# Reading a nanobody interface with PurS

Our target is PurS, a subunit of phosphoribosylformylglycinamidine synthase, an enzyme of purine biosynthesis.

Target sequence: MSTIVVEVMPKAELLDPQGKAVAGALSRIGKGQFSGVRVGKRFELTVDGPIDDATRAAVREIADEILSNSVIEDVVGIHYPDEAGA

Starting nanobody sequence: EVQLLESGGGEVQPGGSLRLSCAASGFTYGWYYDSWYRQAPGKQREWVSTIIHSGNIVYAESVKGRFTISRDNAKNTLYLQMSSLRAEDTAVYYCARTLLSIGSGGSVTLKAVWGQGTLVTVKP

Folding the sequences together gives this model.
């Protein structure tokens, strides 16, 4: 069993309501040294089998088509933490 | 429960062609991808090609330009058209279907079902 991590963020040019809300909360309590906050999603997938090139191609498609909405989000990371040199 | 059965293996001369088939029995619902692998005597199993749920196709560099993967959804059958065969292509060829499944508790898993294999021998 191996874990695959997919990270998704709102596109930089689009409004991020959660990030804006957090930044506003920080400003209201006097912690304005943070110029902005962006909030994304982290997905953890489990693979029952070896991670090979077929797996990598499939995870790219899963990330692009199932885990994100490509109109408003970008896949910013796909990680394989159980591999050597991860 | 899906079961896979390969056929079409045999002996061929260098430069020759073969078409492998992988018949799937049973229904597969949801997202999956189909692959060919091969295992030469005394070596580790090697990925050959994959056709993804969307229809996107990827090949191992060693077979690119010589092998073509395809799928006939009406027959529930995966194919590997092999051409320009070389001695190093000699192997048992396996098909596999990898399914995306969600378990109780919300876990997301990729799990493969394997065929029994078909032998391809390219004679020197």
């Amino acid at each position: 069993m191996s874990t695959i991590v997919v990270e998704v963020m709102p596109k930089a040019e689009l409004l991020d309501p959660q990030g804006k809300a957090v930044a506003g909360a920080l400003s209201r309590i006097g912690k304005g040294q943070f110029s902005g906050v962006r909030v994304g999603k982290r997905f953890e997938l489990t693979v029952d089998g070896p991670i090979d090139d077929a797996t990598r191609a499939a995870v790219r498609e899963i990330a692009d088509e199932i885990l994100s909405n490509s109109v408003i989000e970008d896949v910013v990371g796909i990680h394989y933490p159980d591999e050597a040199g991860a | 429960e899906v079961q896979l059965l390969e056929s079409g293996g045999g002996e061929v001369q260098p430069g020759g062609s073969l078409r492998l088939s992988c018949a799937a029995s049973g229904f597969t619902y949801g997202w999956y991808y189909d692959s060919w692998y091969r295992q030469a005597p005394g070596k580790q199993r090697e990925w050959v090609s994959t056709i993804i749920h969307s229809g996107n196709i990827v090949y191992a560099e060693s077979v690119k330009g010589r092998f073509t993967i395809s799928r006939d959804n009406a027959k529930n059958t995966l194919y590997l058209q092999m051409s320009s065969l070389r001695a190093e292509d000699t192997a048992v060829y396996y098909c596999a279907r990898t399914l995306l499944s969600i378990g109780s508790g919300g876990s997301v898993t990729l799990k493969a079902v394997w065929g029994q294999g078909t032998l391809v021998t390219v004679k020197p």

The site on PurS comprises a strand from Phe43 to Asp48, a short loop, and a helical stretch from Asp53 to Leu67. The nanobody lays its CDR3 loop along the strand, while CDR1, CDR2 and part of the framework meet the helix. Numbering is sequential along each chain. Every structure and binding outcome here is computed rather than measured.

## Leucine 110 to lysine

The starting design is our running best. Its Leu110, in CDR3, rests against target Val47 and Ile62 and forms backbone hydrogen bonds with Thr46 and Asp48. How is predicted binding affected by changing leucine 110 to lysine?

Very negatively: the variant has no reliable bound pose. The likely cost is putting a charge where a hydrophobic side chain bridges strand and helix.

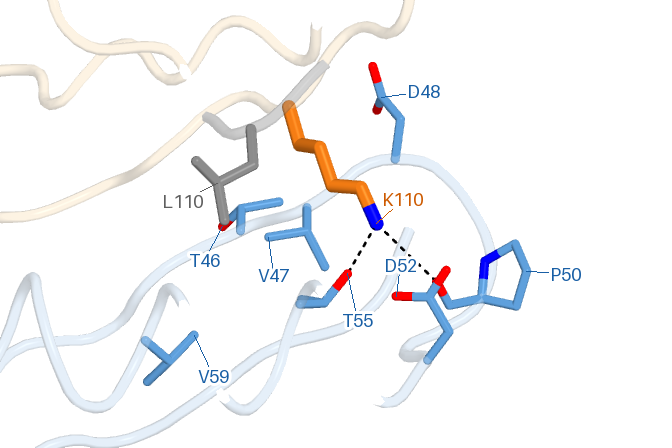
Leucine 110 (gray) to lysine (orange), with target residues including Thr46, Val47 and Asp48 in blue. Dashes in these pictures mark polar contacts in a single prediction; some don't hold up in repeat predictions, and the text doesn't count them.

## Tryptophan 31 to leucine

In CDR1, Trp31 spreads across target Ala58, Glu61, Ile62 and Ile66. What does changing tryptophan 31 to leucine do to binding?

It greatly weakens predicted binding, and the nanobody's placement becomes uncertain. Leucine is hydrophobic too, but probably too small to cover this length of helix.

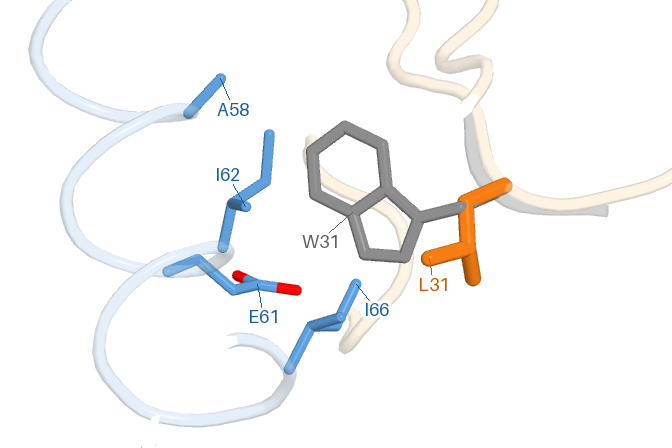
Tryptophan 31 to leucine, overlaid on the earlier pose beside target Ala58, Glu61, Ile62 and Ile66.

## Threonine 109 to serine

The binder's Thr109 only grazes target Thr46. Is changing threonine 109 to serine expected to increase affinity?

No; essentially no change is expected, and threonine stays. Serine settles against Thr46, so the missing methyl group seems to matter little.

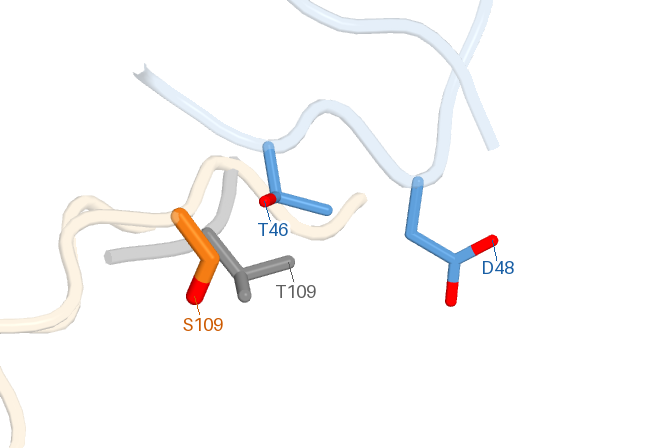
Threonine 109 to serine, near target Thr46 and Asp48.

## Valine 108 to isoleucine

Next door, the binder's Val108 leans on target Leu45 and pairs its backbone with that of Thr46. How does modelled binding respond to changing valine 108 to isoleucine?

It improves, and this variant becomes the running best. The contacts are the same, but the extra carbon may fill the space beside Leu45 more snugly.

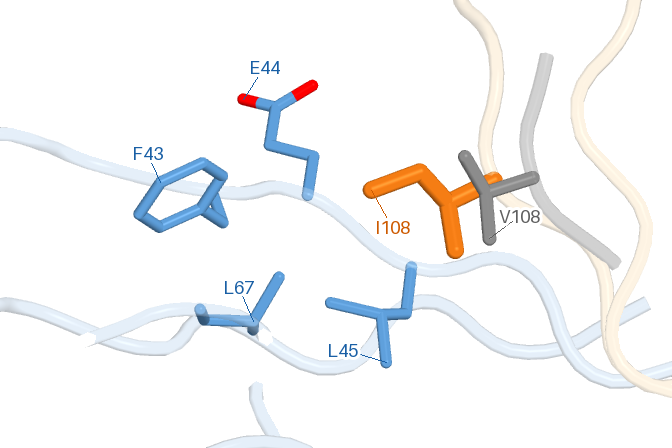
Valine 108 to isoleucine, with target Phe43, Glu44, Leu45 and Leu67.

## Tryptophan 31 to tyrosine, isoleucine 52 to asparagine, asparagine 56 to lysine

While the binder's Trp31 covers the helix, Ile52 in CDR2 touches target Ala57 and Glu61, and its neighbor Asn56 brushes Glu61. What happens when we change tryptophan 31 to tyrosine, isoleucine 52 to asparagine and asparagine 56 to lysine?

Predicted binding weakens, so none is kept. Tyr31 hydrogen-bonds to Glu61 and retains the helix contacts except Ala58. Asn52 hardly reaches Glu61, and Lys56 has no lasting partner. Lost hydrophobic packing is a plausible cause, though we cannot single out one substitution.

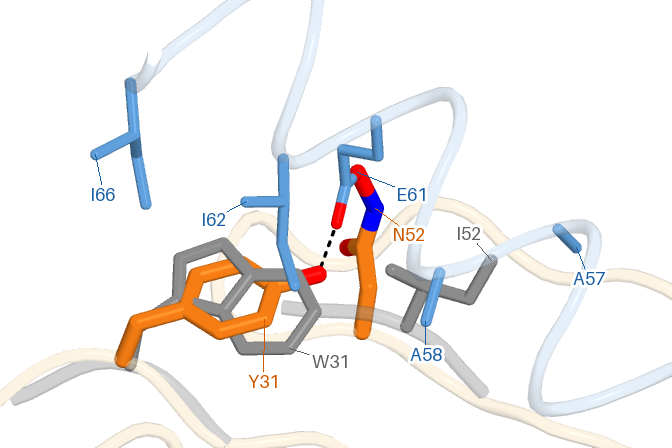
Tryptophan 31 to tyrosine and isoleucine 52 to asparagine, facing target Ala57, Ala58, Glu61, Ile62 and Ile66.

## Serine 54 to threonine, valine 58 to isoleucine, leucine 110 to valine

The binder's Ser54 hydrogen-bonds to target Glu61, its Val58 skims Ala57, and its Leu110 bridges Val47 and Ile62. Should we expect higher affinity from changing serine 54 to threonine, valine 58 to isoleucine and leucine 110 to valine?

No; a large decrease is expected, with no dependable pose. Valine may be too short for the bridge, or threonine may disturb the bonds to Glu61, but the effects cannot be separated.

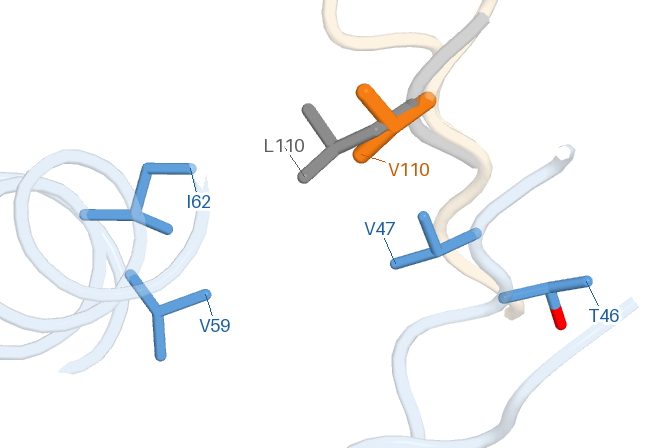
Leucine 110 to valine, with target Thr46, Val47, Val59 and Ile62.

## Tryptophan 31 to serine

Return to the binder's Trp31, lying on the target helix from Ala58 to Ile66. How is predicted binding affected by changing tryptophan 31 to serine?

It falls sharply, and no convincing complex emerges. A tiny polar side chain presumably leaves the target's isoleucines uncovered.

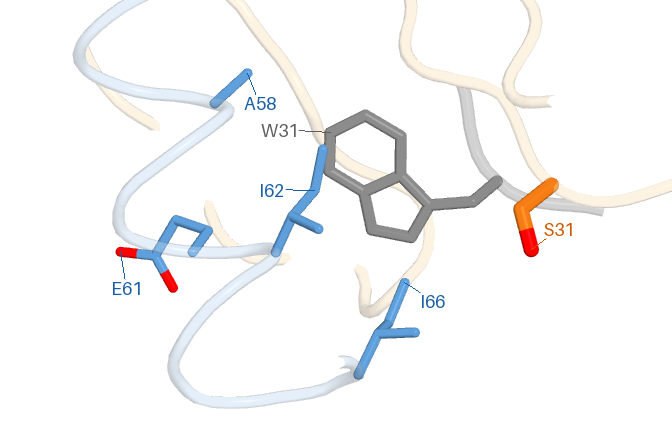
Tryptophan 31 to serine, beside target Ala58, Glu61, Ile62 and Ile66.

## Tryptophan 31 to asparagine, serine 54 to asparagine, glycine 103 to proline

The binder's Trp31 and Ser54 both engage target Glu61, whereas Gly103 in CDR3 makes no consistent contact. What does changing tryptophan 31 to asparagine, serine 54 to asparagine and glycine 103 to proline do?

It makes modelled binding much weaker and the pose uncertain. Losing the aromatic ring could suffice, although altered hydrogen bonds or a stiffer loop may contribute.

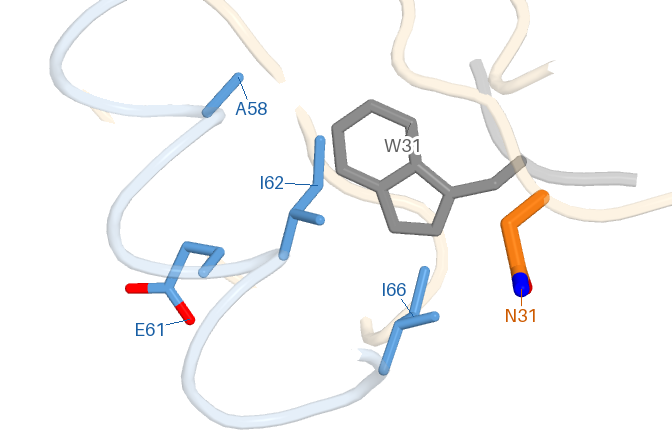
Tryptophan 31 to asparagine, opposite target Ala58, Glu61, Ile62 and Ile66.

## Tryptophan 31 to leucine, alongside Ile108

The running best carries Ile108, and its Trp31 still covers the same helical patch. In this setting, is changing tryptophan 31 to leucine expected to raise affinity?

No; a steep drop is expected again, without a trustworthy pose. The gain at the strand apparently cannot make up for less coverage of the helix.

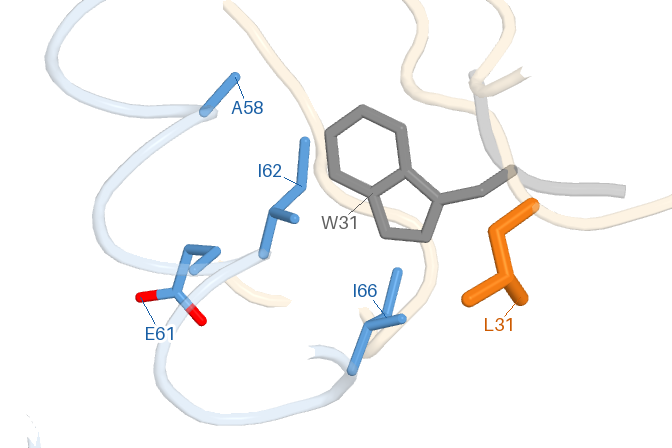
Tryptophan 31 to leucine, with target Ala58, Glu61, Ile62 and Ile66.

## Lysine 111 to proline

In CDR3, Lys111 lies against target Asp48. How does changing lysine 111 to proline affect computed binding?

Negatively. Proline makes no stable contact, and the binder's Leu110 loses both its backbone bond to Asp48 and its packing against Ile62. Besides removing a favorable charge, proline probably bends the backbone away from the target strand.

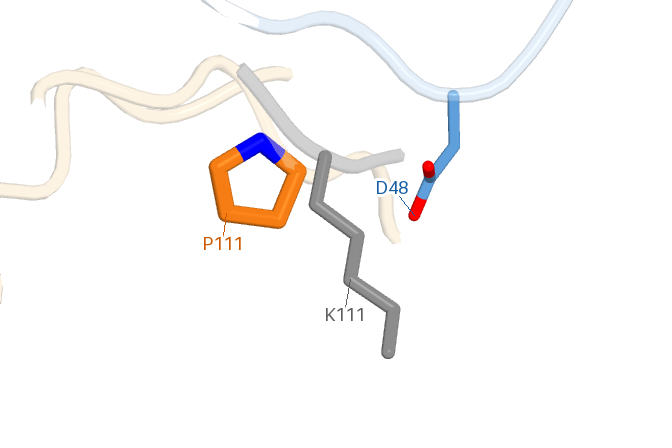
Lysine 111 to proline, near target Asp48.

## Tryptophan 31 to asparagine, leucine 100 to serine, isoleucine 108 to valine

The binder's Trp31 presses on target Ile62 and Ile66, its Leu100 lightly touches both, and its Ile108 meets Leu45. What comes of changing tryptophan 31 to asparagine, leucine 100 to serine and isoleucine 108 to valine?

Predicted binding is far weaker, with no pose secure enough to interpret. All three remove hydrophobic surface, a reasonable shared explanation.

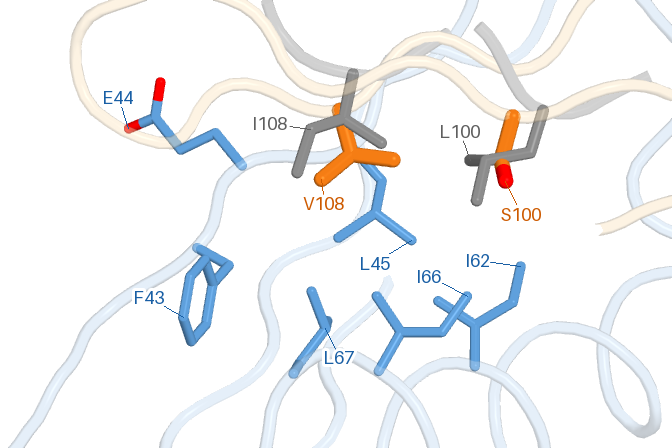
Isoleucine 108 to valine and leucine 100 to serine, with target residues including Leu45, Ile62 and Ile66.

## Threonine 50 to valine, asparagine 56 to lysine, serine 101 to isoleucine

In CDR2, Thr50 sits on target Ala54 and Asn56 grazes Glu61; in CDR3, Ser101 has no regular partner. Is affinity expected to increase on changing threonine 50 to valine, asparagine 56 to lysine and serine 101 to isoleucine?

Yes, an increase is expected, and all three join the running best. Val50 stays on Ala54, while Lys56 and Ile101 make no sustained contact. The binder's Ile52 now also reaches target Ala58, and its Thr109 rests on Thr46. Trading a hydroxyl for a methyl may suit the nonpolar alanine, but the credit belongs to the group.

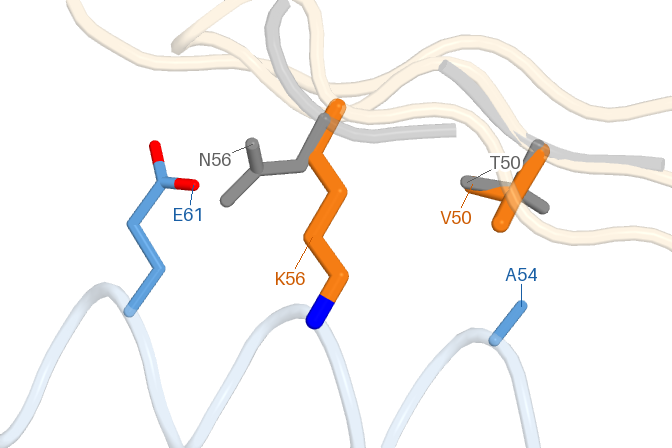
Threonine 50 to valine and asparagine 56 to lysine, with target Ala54 and Glu61.

## Tyrosine 29 to aspartate

Tyr29, in CDR1, has no persistent contact with PurS. How is predicted binding affected by changing tyrosine 29 to aspartate?

Positively, so the running best takes on Asp29. It has no persistent contact either, so the contacts do not explain the gain.

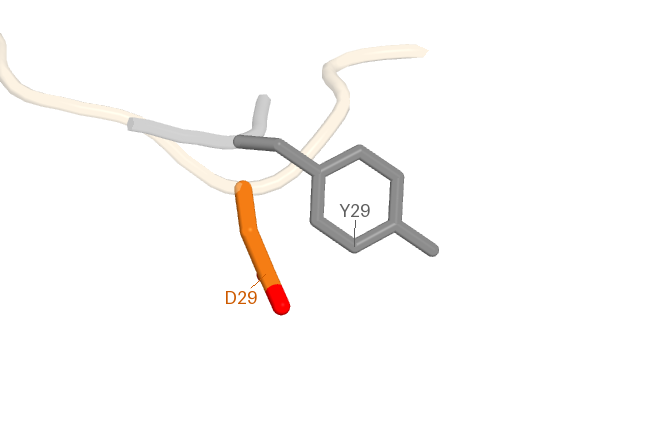
Tyrosine 29 to aspartate, with no target residue near enough to show.

## Alanine 112 to arginine

The binder's Ala112 pairs backbone to backbone with target Asp48. What does changing alanine 112 to arginine do to binding?

It weakens modelled binding, and alanine stays. Arginine hydrogen-bonds to Asp48 and Thr55, and the binder's Thr109 gains a bond to Thr46, yet framework Tyr37 and Trp114 both lose contact with target Pro50. The added bulk may cost more in packing than the new bonds repay.

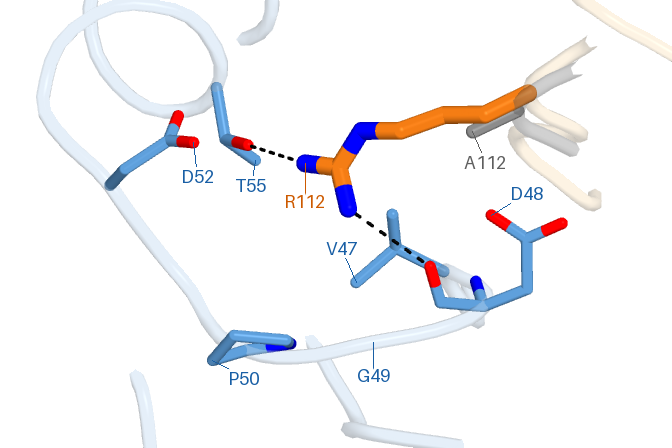
Alanine 112 to arginine, among target residues including Asp48, Pro50 and Thr55.

## Tyrosine 33 to arginine

In CDR1, Tyr33 covers target Ala54 and Ala58. Would we expect changing tyrosine 33 to arginine to increase affinity?

No; a large decrease is expected, and the pose is unresolved. Although acidic residues lie nearby, the immediate partners are alanines, which probably favor a flat ring over a charge.

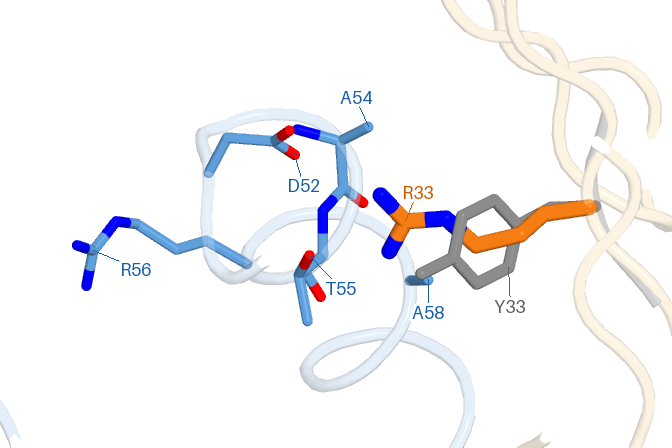
Tyrosine 33 to arginine, overlaid on the earlier pose near target Asp52, Ala54 and Ala58.

## Tyrosine 33 to glutamate

Take the same ring over the same target alanines, and consider a negative charge. How is computed binding affected by changing tyrosine 33 to glutamate?

Very negatively. Glutamate keeps Ala58 but loses Ala54. The binder's Trp47 and Ile52 lose target Asp52 and Ala58, respectively, although its Leu100 gains Ile62. With both charges faring poorly, the ring's packing is likely what matters.

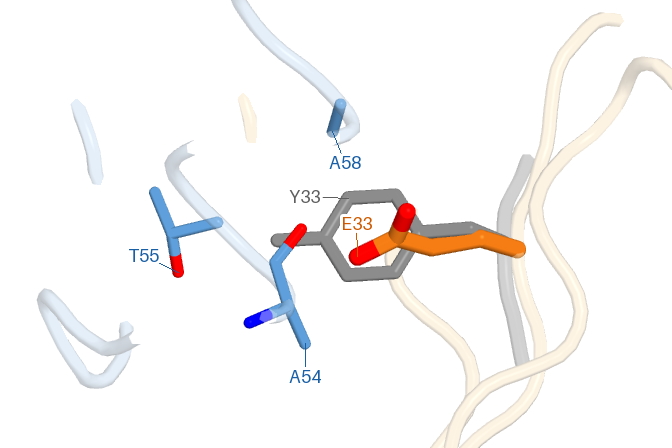
Tyrosine 33 to glutamate, with target Ala54, Thr55 and Ala58.

## Valine 58 to phenylalanine

The binder's Val58 makes only glancing contact with target Ala57. What does changing valine 58 to phenylalanine do?

Nothing notable; predicted binding holds steady, and valine remains. The ring does lie against Ala57, but this contact may be too peripheral to matter.

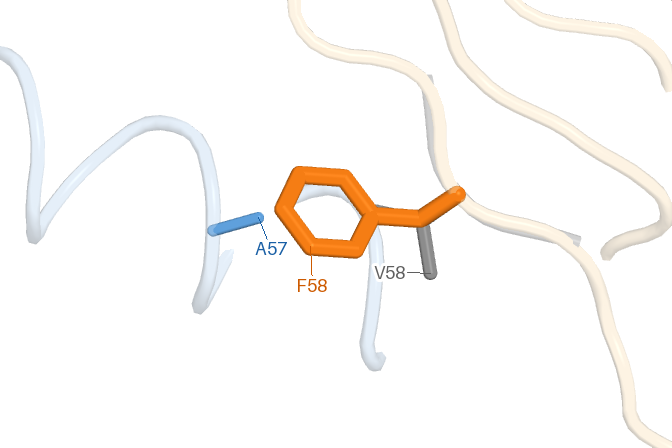
Valine 58 to phenylalanine, beside target Ala57.

## Lysine 111 to aspartate

Recall that the binder's Lys111 rests on target Asp48. Is changing lysine 111 to aspartate expected to increase affinity?

No; a decrease is expected. Two negative charges now sit close together and probably repel. Elsewhere, the binder's Trp47 loses target Asp52 while its Leu100 gains Ile62.

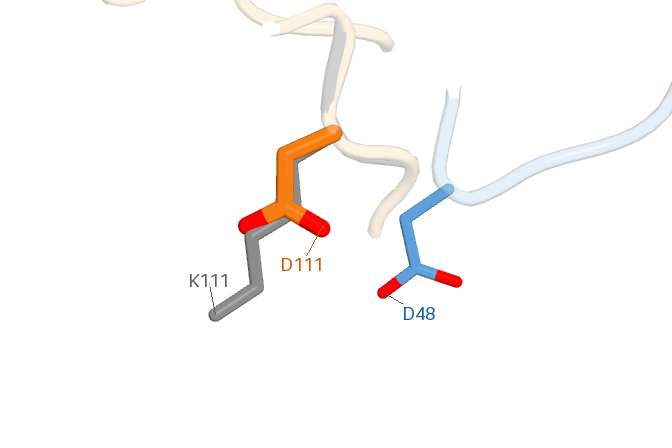
Lysine 111 to aspartate, beside target Asp48.

## What PurS asks of a binder

The overall best design changes tyrosine 29 to aspartate, threonine 50 to valine, asparagine 56 to lysine, serine 101 to isoleucine and valine 108 to isoleucine. Its predicted binding is far better than the starting design's, and its interface is modelled with confidence.

Final sequence: EVQLLESGGGEVQPGGSLRLSCAASGFTDGWYYDSWYRQAPGKQREWVSVIIHSGKIVYAESVKGRFTISRDNAKNTLYLQMSSLRAEDTAVYYCARTLLIIGSGGSITLKAVWGQGTLVTVKP

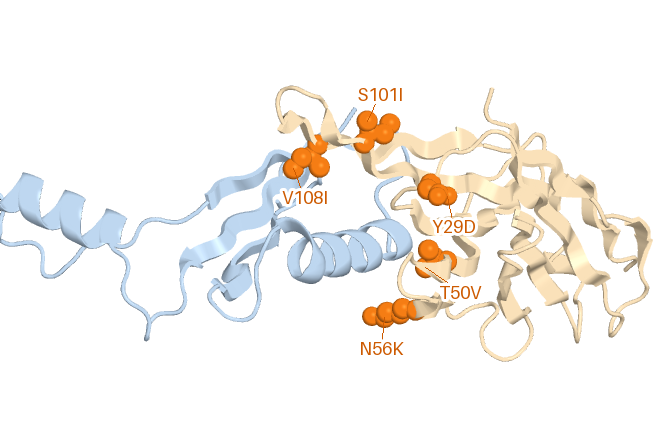
The final complex, with PurS pale blue, the nanobody pale orange and side chains that differ from the start as orange spheres.

Against the target helix, the predictions favor broad aromatic side chains, Trp31 and Tyr33. The best design supports them with nonpolar Val50 and Ile52, and with Ser54 hydrogen-bonding to target Glu61, though none of these three is tested alone.

Along the target strand, they favor a CDR3 that keeps its backbone pairing, with hydrophobic Ile108 and Leu110, positive Lys111 beside target Asp48, and a small Ala112 that leaves framework Tyr37 and Trp114 against target Pro50. Away from the interface, they prefer aspartate to tyrosine at binder position 29, for reasons unknown.

They disfavor small side chains at binder position 31, either charge at 33, lysine at 110, proline or aspartate at 111, and bulky arginine at 112. On this surface, preserving hydrophobic packing and backbone pairing appears to be worth more than adding side-chain hydrogen bonds.